The target is the DUF4242 domain-containing protein from Desulfobulbaceae, and the binder is an antibody Fv with a heavy and a light chain, each numbered sequentially from its first residue.

Target: MAEEKIRFLPYEQAAELVAAIQEEEDIDNPDRHILTVYNHEDRAICWFDFDEVMHDAGITGMSEASRQTVTDYVLHRIPDWVQGK

Starting design: VH: QVQLQESGPGLVKPSETLSLTCTVSGYSISSGNSWGWIRQPPGKGLEWIGSITRSGRTYYNPSLKTRVTISVDTSKNQFSLKLSSVTAADTAVYYCARLPRHADGPNGRPPRPRDIWGQGTMVTVSS VL: QSALTQPPSASGSPGQSVTISCTGTSSDIGGYNYVSWYQQHPGKAPKLMIYEVSGRPSGVPDRFSGSKSGNTASLTVSGLQAEDEADYYCSSLARGNIYVFGGGTKLTVL

Predicted complex (target, then binder):
Amino acid sequence: MAEEKIRFLPYEQAAELVAAIQEEEDIDNPDRHILTVYNHEDRAICWFDFDEVMHDAGITGMSEASRQTVTDYVLHRIPDWVQGK
Amino acid sequence: QVQLQESGPGLVKPSETLSLTCTVSGYSISSGNSWGWIRQPPGKGLEWIGSITRSGRTYYNPSLKTRVTISVDTSKNQFSLKLSSVTAADTAVYYCARLPRHADGPNGRPPRPRDIWGQGTMVTVSS
Amino acid sequence: QSALTQPPSASGSPGQSVTISCTGTSSDIGGYNYVSWYQQHPGKAPKLMIYEVSGRPSGVPDRFSGSKSGNTASLTVSGLQAEDEADYYCSSLARGNIYVFGGGTKLTVL
């Protein structure tokens, strides 16, 4: 039987939905950072673990190119369930 | 450790402007999504006054909207409240807070950030 | 005037369970999973007990639990203890990024 999987929005839909991707501190653990995804109403719709994204994207240091890589990574992985929020 | 602390005059005359500042320590104000003011008149319930988001947008309780201004000063890690034309009905304990942000993770992971409230400051409006 | 409806009071004996309701609309409780519950003892600031419908902050006992169904959220306090006597407020981040509070419920431990 097929595994349950997260379905992602098409990139174009994600790009229209997402207004910002913001690195934030976890208030309960300030040594941990997340990337919070906001829609155009400034409502948080999902988040990514910062270190996991850096690791998965192969990024070792922040630069303009790294920021573009992070944005691309996130916009390809916006779950379709965010639209019910 | 994250702390929020209200400061400002505890006594304000009718028709003047109530002005409060919230100082945030142990956490960057620009890293959060929403910073808000809530009040509680003596013996009564909680009333949300308004919030300011990371993008600088303000949202105000419709019943207070014409009298409220909330602003942020990121260089001092502070946000503030101004409530104009006060009356005795504005006598209350005023709280600042980082309000809860809700987001699910990409795989349905639970969100992490939660609210933090200041201790509150009593403001009395009296002649 | 509150947008969320709570009973004004609730009571239970030590060791029992009490459930406090919070009823809103599809624009708040029903439409978003941004429901919180606060406990407030006299003279004290509100303390967050439940966030995001059912999440429990570190340091809050597991006898506090939250849920929702449709437009109604619920706080259940099991194993009731004397220190649970307090006022309880629900809140929601509603459509338009407006926060709304319930009118509060005074919980008495008999």

Everything below, structures and outcomes alike, is computed rather than measured: each effect is read from how well a structure prediction model rates the interface, and nobody knows whether any of these designs really binds.

Problem: Ser28 sits in the first CDR loop of the heavy chain. What happens if the substitution S28V replaces its small polar side chain with a greasy, branched one?

Solution: The S28V mutant scores below the starting design, which remains the best design so far. Ser28 has no steady contact with the target to begin with, and the model cannot place the mutant reliably, so there are no new contacts to read. The contacts leave this result unexplained.

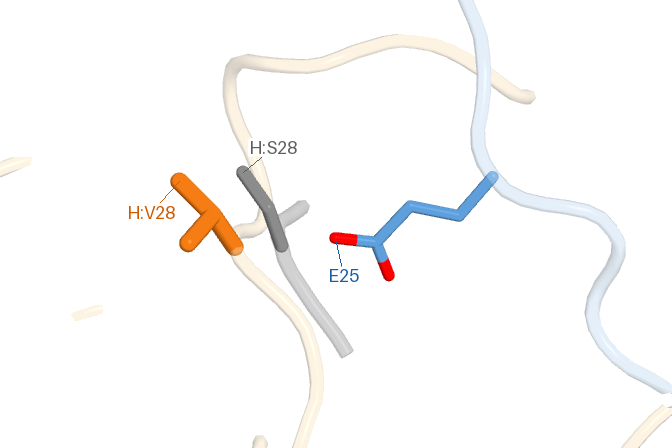
Heavy S28V, with the old side chain in gray, the new one in orange and the target's Glu25 in blue, the mutant being laid onto the earlier design's pose. Throughout, dashed lines are the polar contacts of just the one model drawn; the description keeps to bonds found in a majority of the models.

Problem: Pro106 lies in the long third CDR loop of the heavy chain. Does the substitution P106M, which brings in a longer, flexible side chain, help or hurt?

Solution: It hurts: P106M is a poorer predicted binder than the best design so far and is not kept. Pro106 only grazes the target's Ile6, Trp47, Pro79 and Trp81. With methionine the model settles on no trustworthy arrangement. Contacts this light cannot account for the drop.

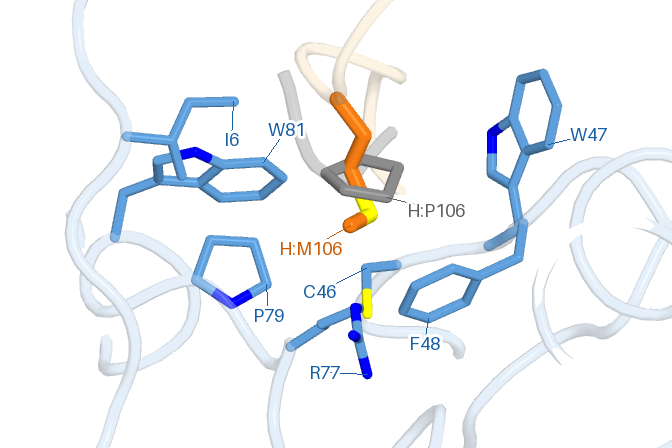
Heavy P106M beside the target's Trp47, Pro79 and Trp81.

Problem: Turn to the light chain, where Tyr32 sits in the first CDR loop. What does the substitution Y32P do, removing the aromatic ring?

Solution: Predicted affinity falls, and the tyrosine stays. In the best design so far, light Tyr32 lies against the target's Arg43. The proline mutant has no reliable pose, so its contacts are unknown. A likely reason is the loss of a broad aromatic surface for the arginine to rest on.

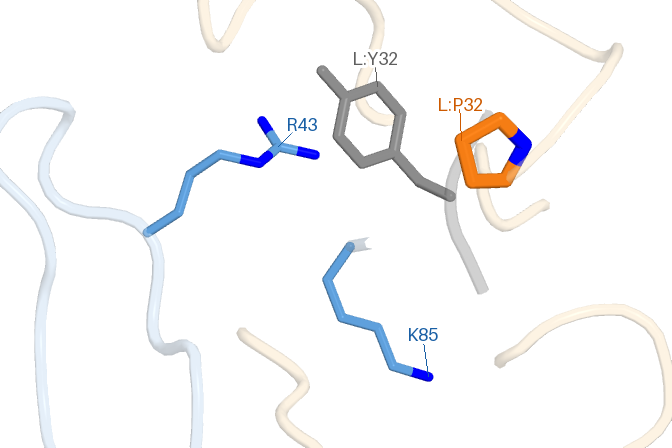
Light Y32P near the target's Arg43 and Lys85.

Problem: Would a negative charge do better at the same place? The substitution is light Y32D.

Solution: No, Y32D also scores below the best design so far, which is unchanged. An acid facing target Arg43 might look attractive on paper, yet the model again finds no dependable pose, and no salt bridge can be claimed. Proline and aspartate share one thing, the absence of tyrosine's ring, so that ring probably matters here more than charge.

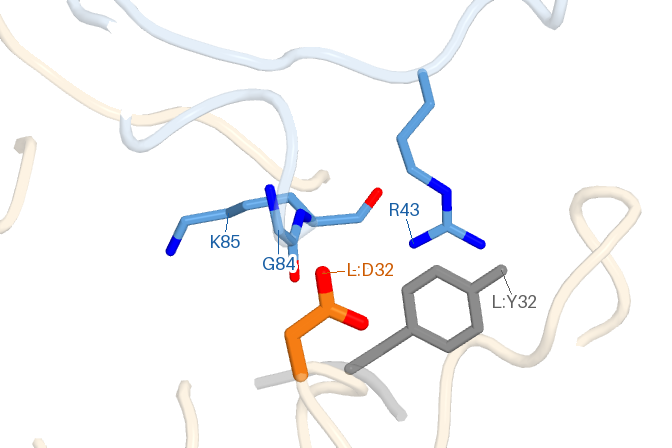
Light Y32D near the target's Arg43 and Lys85, with the mutant laid onto the earlier design's pose.

Problem: Arg101 is in the heavy chain's third CDR loop. The substitution R101N trades a long, charged side chain for a short, neutral, polar one. Is that a loss?

Solution: It is a gain. The R101N mutant is a better predicted binder and becomes the best design so far. Arg101 makes a salt bridge with target Glu24; Asn101 gives that up and hydrogen-bonds to the backbone of target Ala44. Elsewhere, the backbones of heavy Ser28 and Ser30 now hydrogen-bond to Glu25 and Gln22, and Ser31 rests on Glu24, while Ala103 loses its touch on Ala44. Perhaps the smaller side chain lets the loops sit closer, which would outweigh one lost salt bridge.

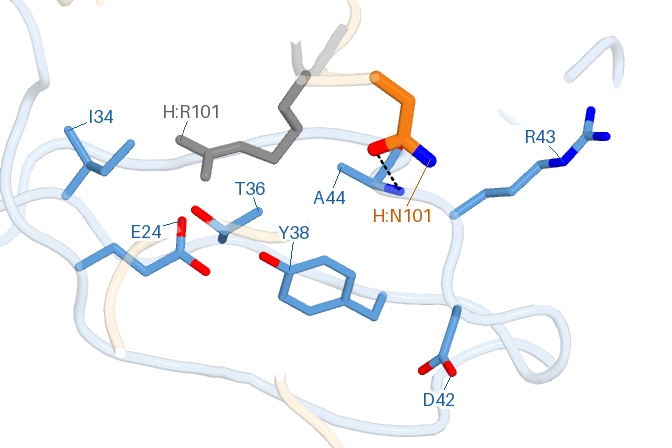
Heavy R101N among the target's Glu24, Asp42, Arg43 and Ala44.

Problem: With Asn101 kept, consider Arg54 in the second CDR loop of the heavy chain. What does the substitution R54H do, exchanging a long cation for a smaller aromatic side chain?

Solution: Predicted affinity rises, and R54H is carried forward. Arg54 hydrogen-bonds to target Gln22, lies on Gln22 and Tyr38, and pairs with the acid Asp42. His54 keeps only the packing on Tyr38 and Asp42. The list of contacts gets shorter, so it does not explain the gain by itself; an aromatic ring suited to Tyr38 is one possible reason.

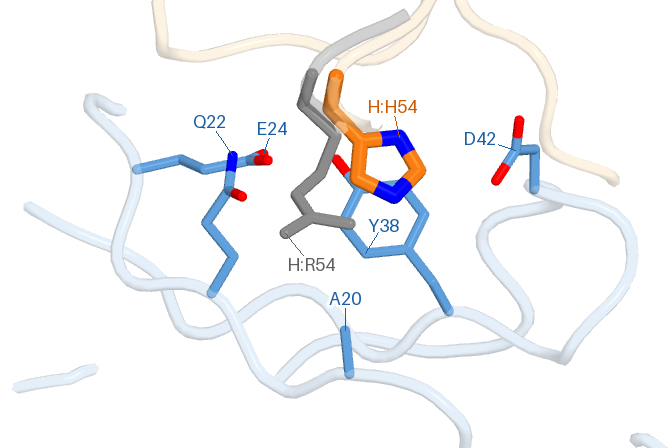
Heavy R54H beside the target's Gln22, Tyr38 and Asp42.

Problem: Ser31 is in the heavy chain's first CDR loop. What follows from the substitution S31L, polar to greasy?

Solution: The S31L mutant scores below the best design so far, and serine is retained. Ser31 packs against target Glu24 and Glu25 and hydrogen-bonds to the backbone of Glu25. Leu31 merely brushes Gln22, Glu23 and Glu24, and nearby Tyr27 loses its own hydrogen bond to the Glu25 backbone. Some contacts appear in the third loop, including Asn101 to the Ala44 backbone, but they do not rescue the score. Leucine cannot hydrogen-bond through its side chain, a probable handicap beside this polar, acidic stretch.

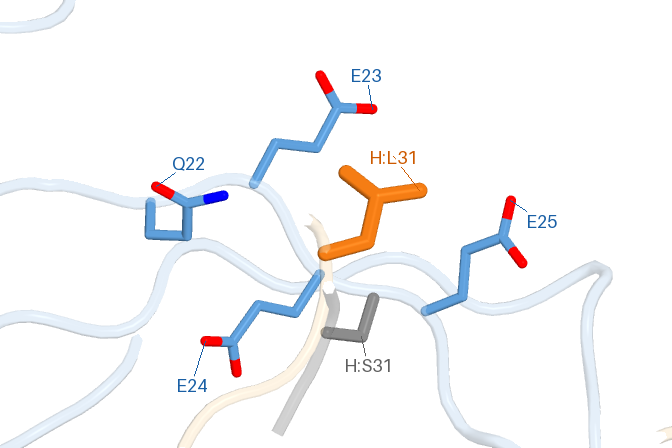
Heavy S31L along the target's Gln22, Glu23, Glu24 and Glu25.

Problem: Four heavy-chain substitutions now arrive together: T53S in the second CDR loop, and D104R, G105H and R112K in the third. Where does the combination land?

Solution: This mutant scores above the best design so far and takes its place, with all four substitutions kept. Ser53 holds target Asp42 just as Thr53 did. Asp104 only skims the target, whereas Arg104 rests on Trp81 and shares a backbone-to-backbone hydrogen bond with Trp47. Gly105 has no steady contact; His105 lies on Trp47. Arg112 packs on Trp47, and Lys112 keeps that while adding Ile34 and salt bridges with Asp26 and Asp28. Two hydrogen bonds are lost, heavy Asn101 to the Asp42 backbone and light Asn97 to Arg43. Added aromatic and charge-matched contacts plausibly help, but nothing here separates the four.

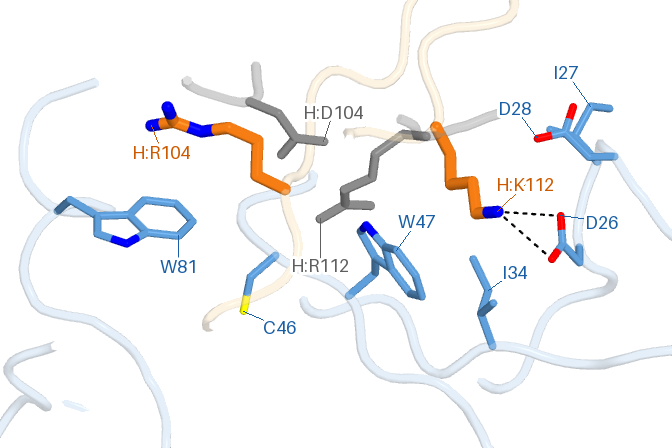
Heavy D104R and R112K near the target's Asp26, Asp28, Trp47 and Trp81.

Problem: Another group of four: heavy S53R in the second CDR loop, heavy A103N and H105F in the third, and light A94Y in the light chain's third. Do larger side chains at these places pay off?

Solution: They do not. Predicted affinity falls by a large margin, and none of the four is kept. In the best design so far, Ser53 hydrogen-bonds to target Asp42, Ala103 packs on Ala44, Ile45 and Cys46, His105 lies on Trp47, and the backbone of light Ala94 hydrogen-bonds to Arg43. The mutant has no reliable pose, so the fate of each contact is unknown. Every one of these side chains grows, and crowding is a fair suspicion, though no single substitution can be blamed.

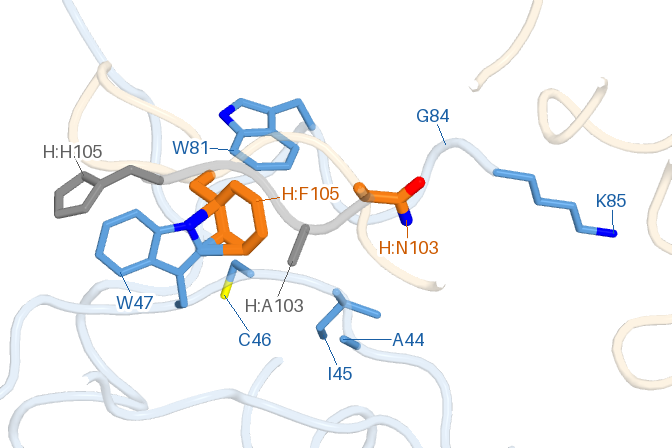
Heavy A103N and H105F near the target's Ala44, Ile45, Cys46 and Trp47.

Problem: Now a pair: heavy A103S in the third CDR loop, and light Y34M in the light chain's first. One adds a hydroxyl, the other removes an aromatic ring. What is the net effect?

Solution: The pair is a far better predicted binder, and both substitutions join the best design so far. Ala103 packs on target Ala44, Ile45 and Cys46; Ser103 keeps only Ile45 but also hydrogen-bonds to its backbone. Light Tyr34 rests on Arg43 and hydrogen-bonds to the Ala44 backbone, while Met34 hardly meets Arg43. Elsewhere, heavy Asn33 gains a hydrogen bond to Tyr38, Arg57 one to the His40 backbone and Asn101 one to the Asp42 backbone; Lys112 loses Asp28, and light Asn97 loses the Glu41 backbone. The small polar serine may suit the strand, but the two changes were never tested apart.

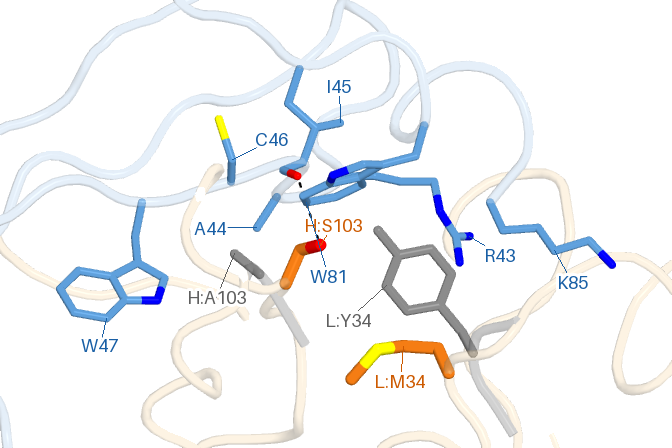
Heavy A103S and light Y34M near the target's Arg43, Ala44 and Ile45.

Problem: Light Ala94, in the third CDR loop, now meets the substitution A94W on its own. Can a large aromatic side chain find a use there?

Solution: Apparently not: A94W scores far below the best design so far, and alanine stays. The backbone of Ala94 hydrogen-bonds to target Arg43, and Trp94 has no steady contact at all. On the heavy chain, Asn33 loses its hydrogen bond to Tyr38 and Ser103 its hydrogen bond to the Ile45 backbone. Sheer size is the likely problem, pushing the chains out of their arrangement.

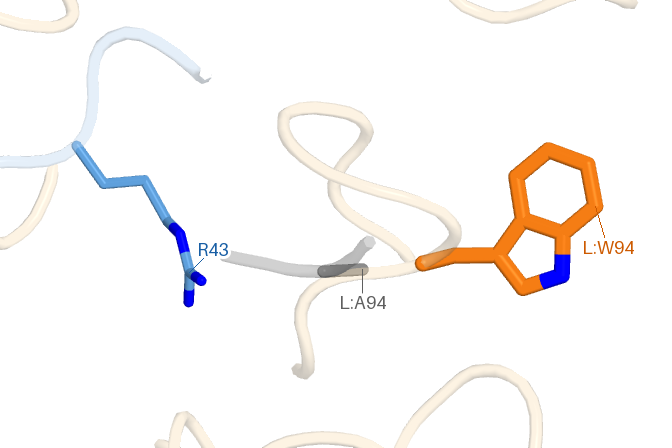
Light A94W near the target's Arg43.

Problem: His105 is in the heavy chain's third CDR loop. How does the substitution H105P fare?

Solution: Predicted affinity falls sharply, so His105 remains. It packs on target Trp47, whereas Pro105 only grazes Trp81. Hydrogen bonds from heavy Asn33, Arg57 and Ser103 also vanish. Losing an aromatic partner for the tryptophan probably contributes.

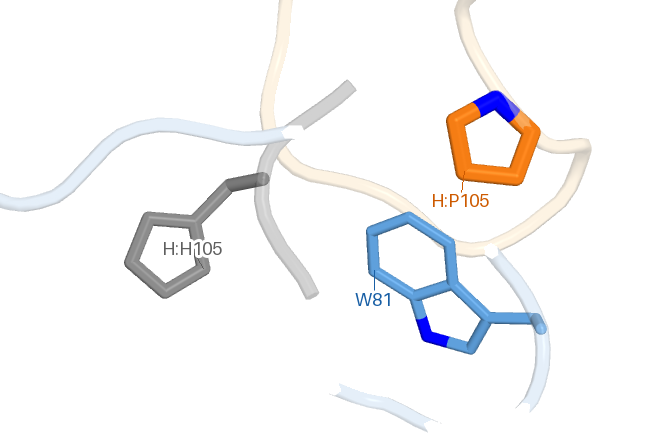
Heavy H105P near the target's Trp81, with the old binder laid onto the new pose.

Problem: Asn101 has served since it replaced arginine. What does the substitution N101E do, making this heavy-chain position acidic?

Solution: N101E is a far poorer predicted binder than the best design so far and is dropped. Asn101 hydrogen-bonds to the backbones of target Asp42 and Ala44 and packs on Arg43. The model offers no dependable pose for Glu101. A negative charge close to Asp42 could well be repelled, although Arg43 is also nearby, so this reading is tentative.

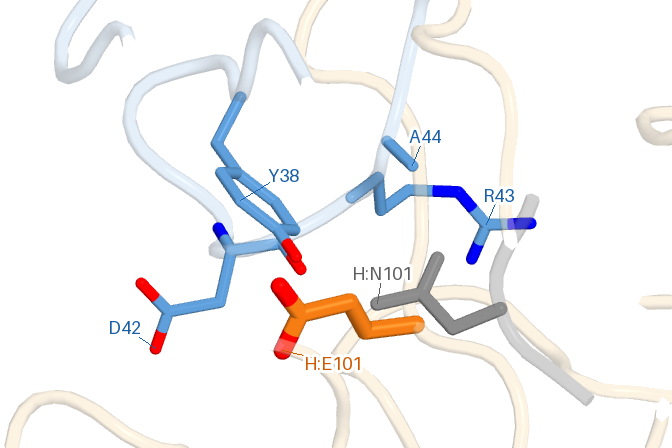
Heavy N101E near the target's Asp42, Arg43 and Ala44, with the mutant laid onto the earlier design's pose.

Problem: Gly26 stands at the start of the heavy chain's first CDR loop. Does the substitution G26R, from no side chain to a long cation, change much?

Solution: Hardly anything: G26R scores level with the best design so far, and glycine is kept. Gly26 just touches target Glu25 and Pro30, and Arg26 makes no steady contact. Asn101 loses its packing on Arg43. The new charge seems to find no partner.

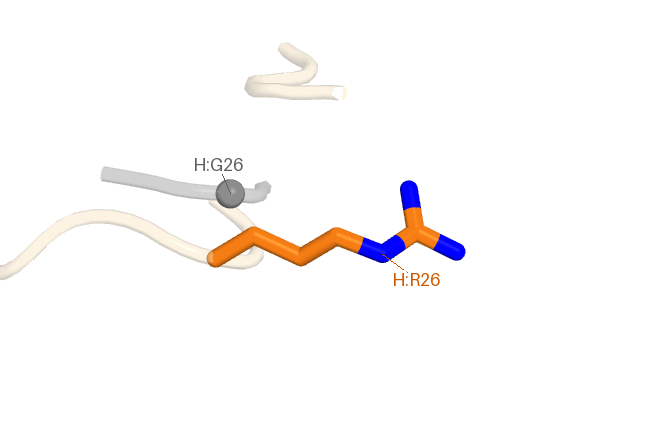
Heavy G26R, with no target residue close enough to be drawn.

Problem: Two heavy-chain substitutions come together, S30N in the first CDR loop and H54M in the second. Is either position forgiving?

Solution: As a pair they are not; the mutant scores far below the best design so far, and neither is kept. The backbone of Ser30 hydrogen-bonds to target Gln22, and Asn30 has no steady contact. His54 packs on Gln22, Tyr38 and Asp42, and Met54 keeps the first two but loses Asp42. Asn33 also loses its hydrogen bond to Tyr38. Methionine lacks histidine's polarity, a possible drawback beside Asp42, but the blame cannot be divided.

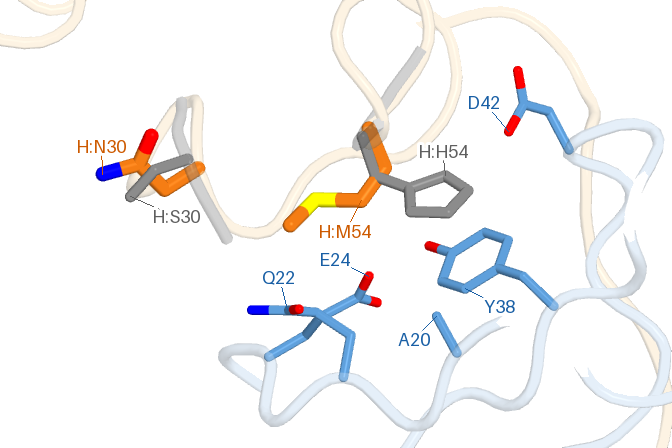
Heavy S30N and H54M near the target's Gln22, Tyr38 and Asp42.

Problem: In the heavy chain's third CDR loop, H105N and R109Y are made together. Can a polar amide and a phenol stand in for histidine and arginine?

Solution: Predicted affinity drops a long way, and both original residues stay. Asn105 still packs on target Trp47 and adds a hydrogen bond to its backbone. Arg109 has a salt bridge with Glu52; Tyr109 replaces it with a hydrogen bond and packing on Glu52 and Trp47. Meanwhile the Asn33 bond to Tyr38 and the Pro110 backbone bond to Trp47 disappear. Locally the new contacts look respectable, so they do not explain the size of the fall; the lost positive charge facing Glu52 may be part of it.

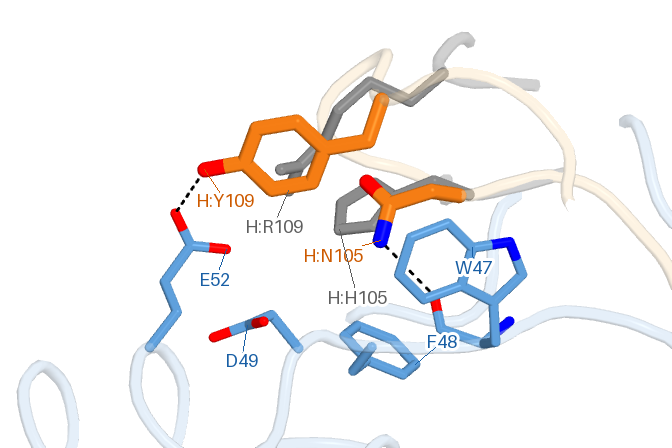
Heavy H105N and R109Y near the target's Trp47 and Glu52.

Problem: Lys112 lies further along the same loop. What does the substitution K112W bring?

Solution: A large fall: K112W scores far below the best design so far, and lysine is retained. Lys112 packs on target Asp26 and Trp47 and forms a salt bridge with Asp26. Trp112 has no reliable pose. Tryptophan carries no charge to offer the aspartate, which is the plainest likely reason.

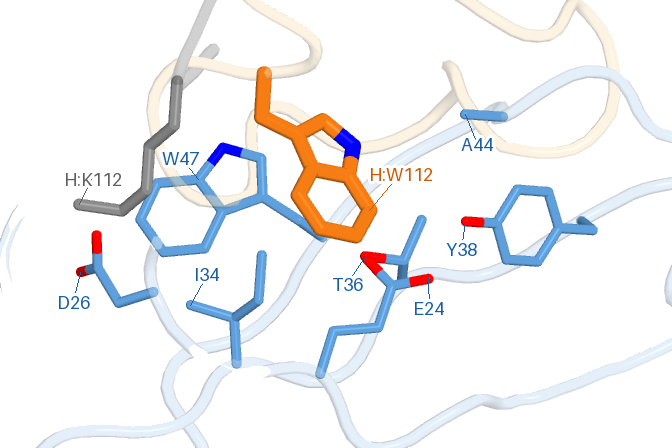
Heavy K112W near the target's Asp26 and Trp47, with the mutant laid onto the earlier design's pose.

The overall best is therefore the mutant that added heavy A103S and light Y34M to the earlier gains. It carries heavy T53S, R54H, R101N, A103S, D104R, G105H and R112K and light Y34M, and is a far better predicted binder than the starting design.

Best design: VH: QVQLQESGPGLVKPSETLSLTCTVSGYSISSGNSWGWIRQPPGKGLEWIGSISHSGRTYYNPSLKTRVTISVDTSKNQFSLKLSSVTAADTAVYYCARLPNHSRHPNGRPPKPRDIWGQGTMVTVSS VL: QSALTQPPSASGSPGQSVTISCTGTSSDIGGYNMVSWYQQHPGKAPKLMIYEVSGRPSGVPDRFSGSKSGNTASLTVSGLQAEDEADYYCSSLARGNIYVFGGGTKLTVL

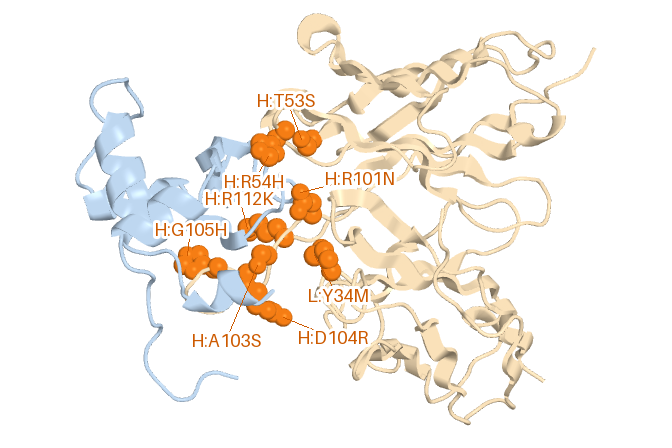
The whole complex of the best design, with the target in pale blue, the binder in pale orange and the side chains that differ from the start as orange spheres.

What does this target want from a binder? The predictions favor a heavy chain that does most of the work. In its first CDR loop, they favor a small polar residue at 31, beside target Glu24 and Glu25; leucine there is predicted to be worse. In the second, Ser53, Ser55 and Arg57 gather around Asp42, and histidine at 54 is favored over arginine, with methionine doubtful because it was tried only alongside S30N.

In the third loop, the predictions favor a short, neutral, polar residue at 101, over both arginine and glutamate. Serine at 103 and histidine at 105 belong to the best design, but both entered in company; only the replacement of His105 by proline was tested alone, and it did badly. Positive charge fits at 109, facing Glu52, and at 112, facing Asp26, where tryptophan fails in the model.

On the light chain, an aromatic residue at 32 suits Arg43, and position 94 should stay small, since tryptophan alone is predicted to cost a great deal. In general, the predictions advise against bulk where the chains already sit close, greasy side chains beside the acidic stretch, and giving up positive charges that face the target's acids. Even so, a salt bridge is not always worth keeping, as Arg101 shows.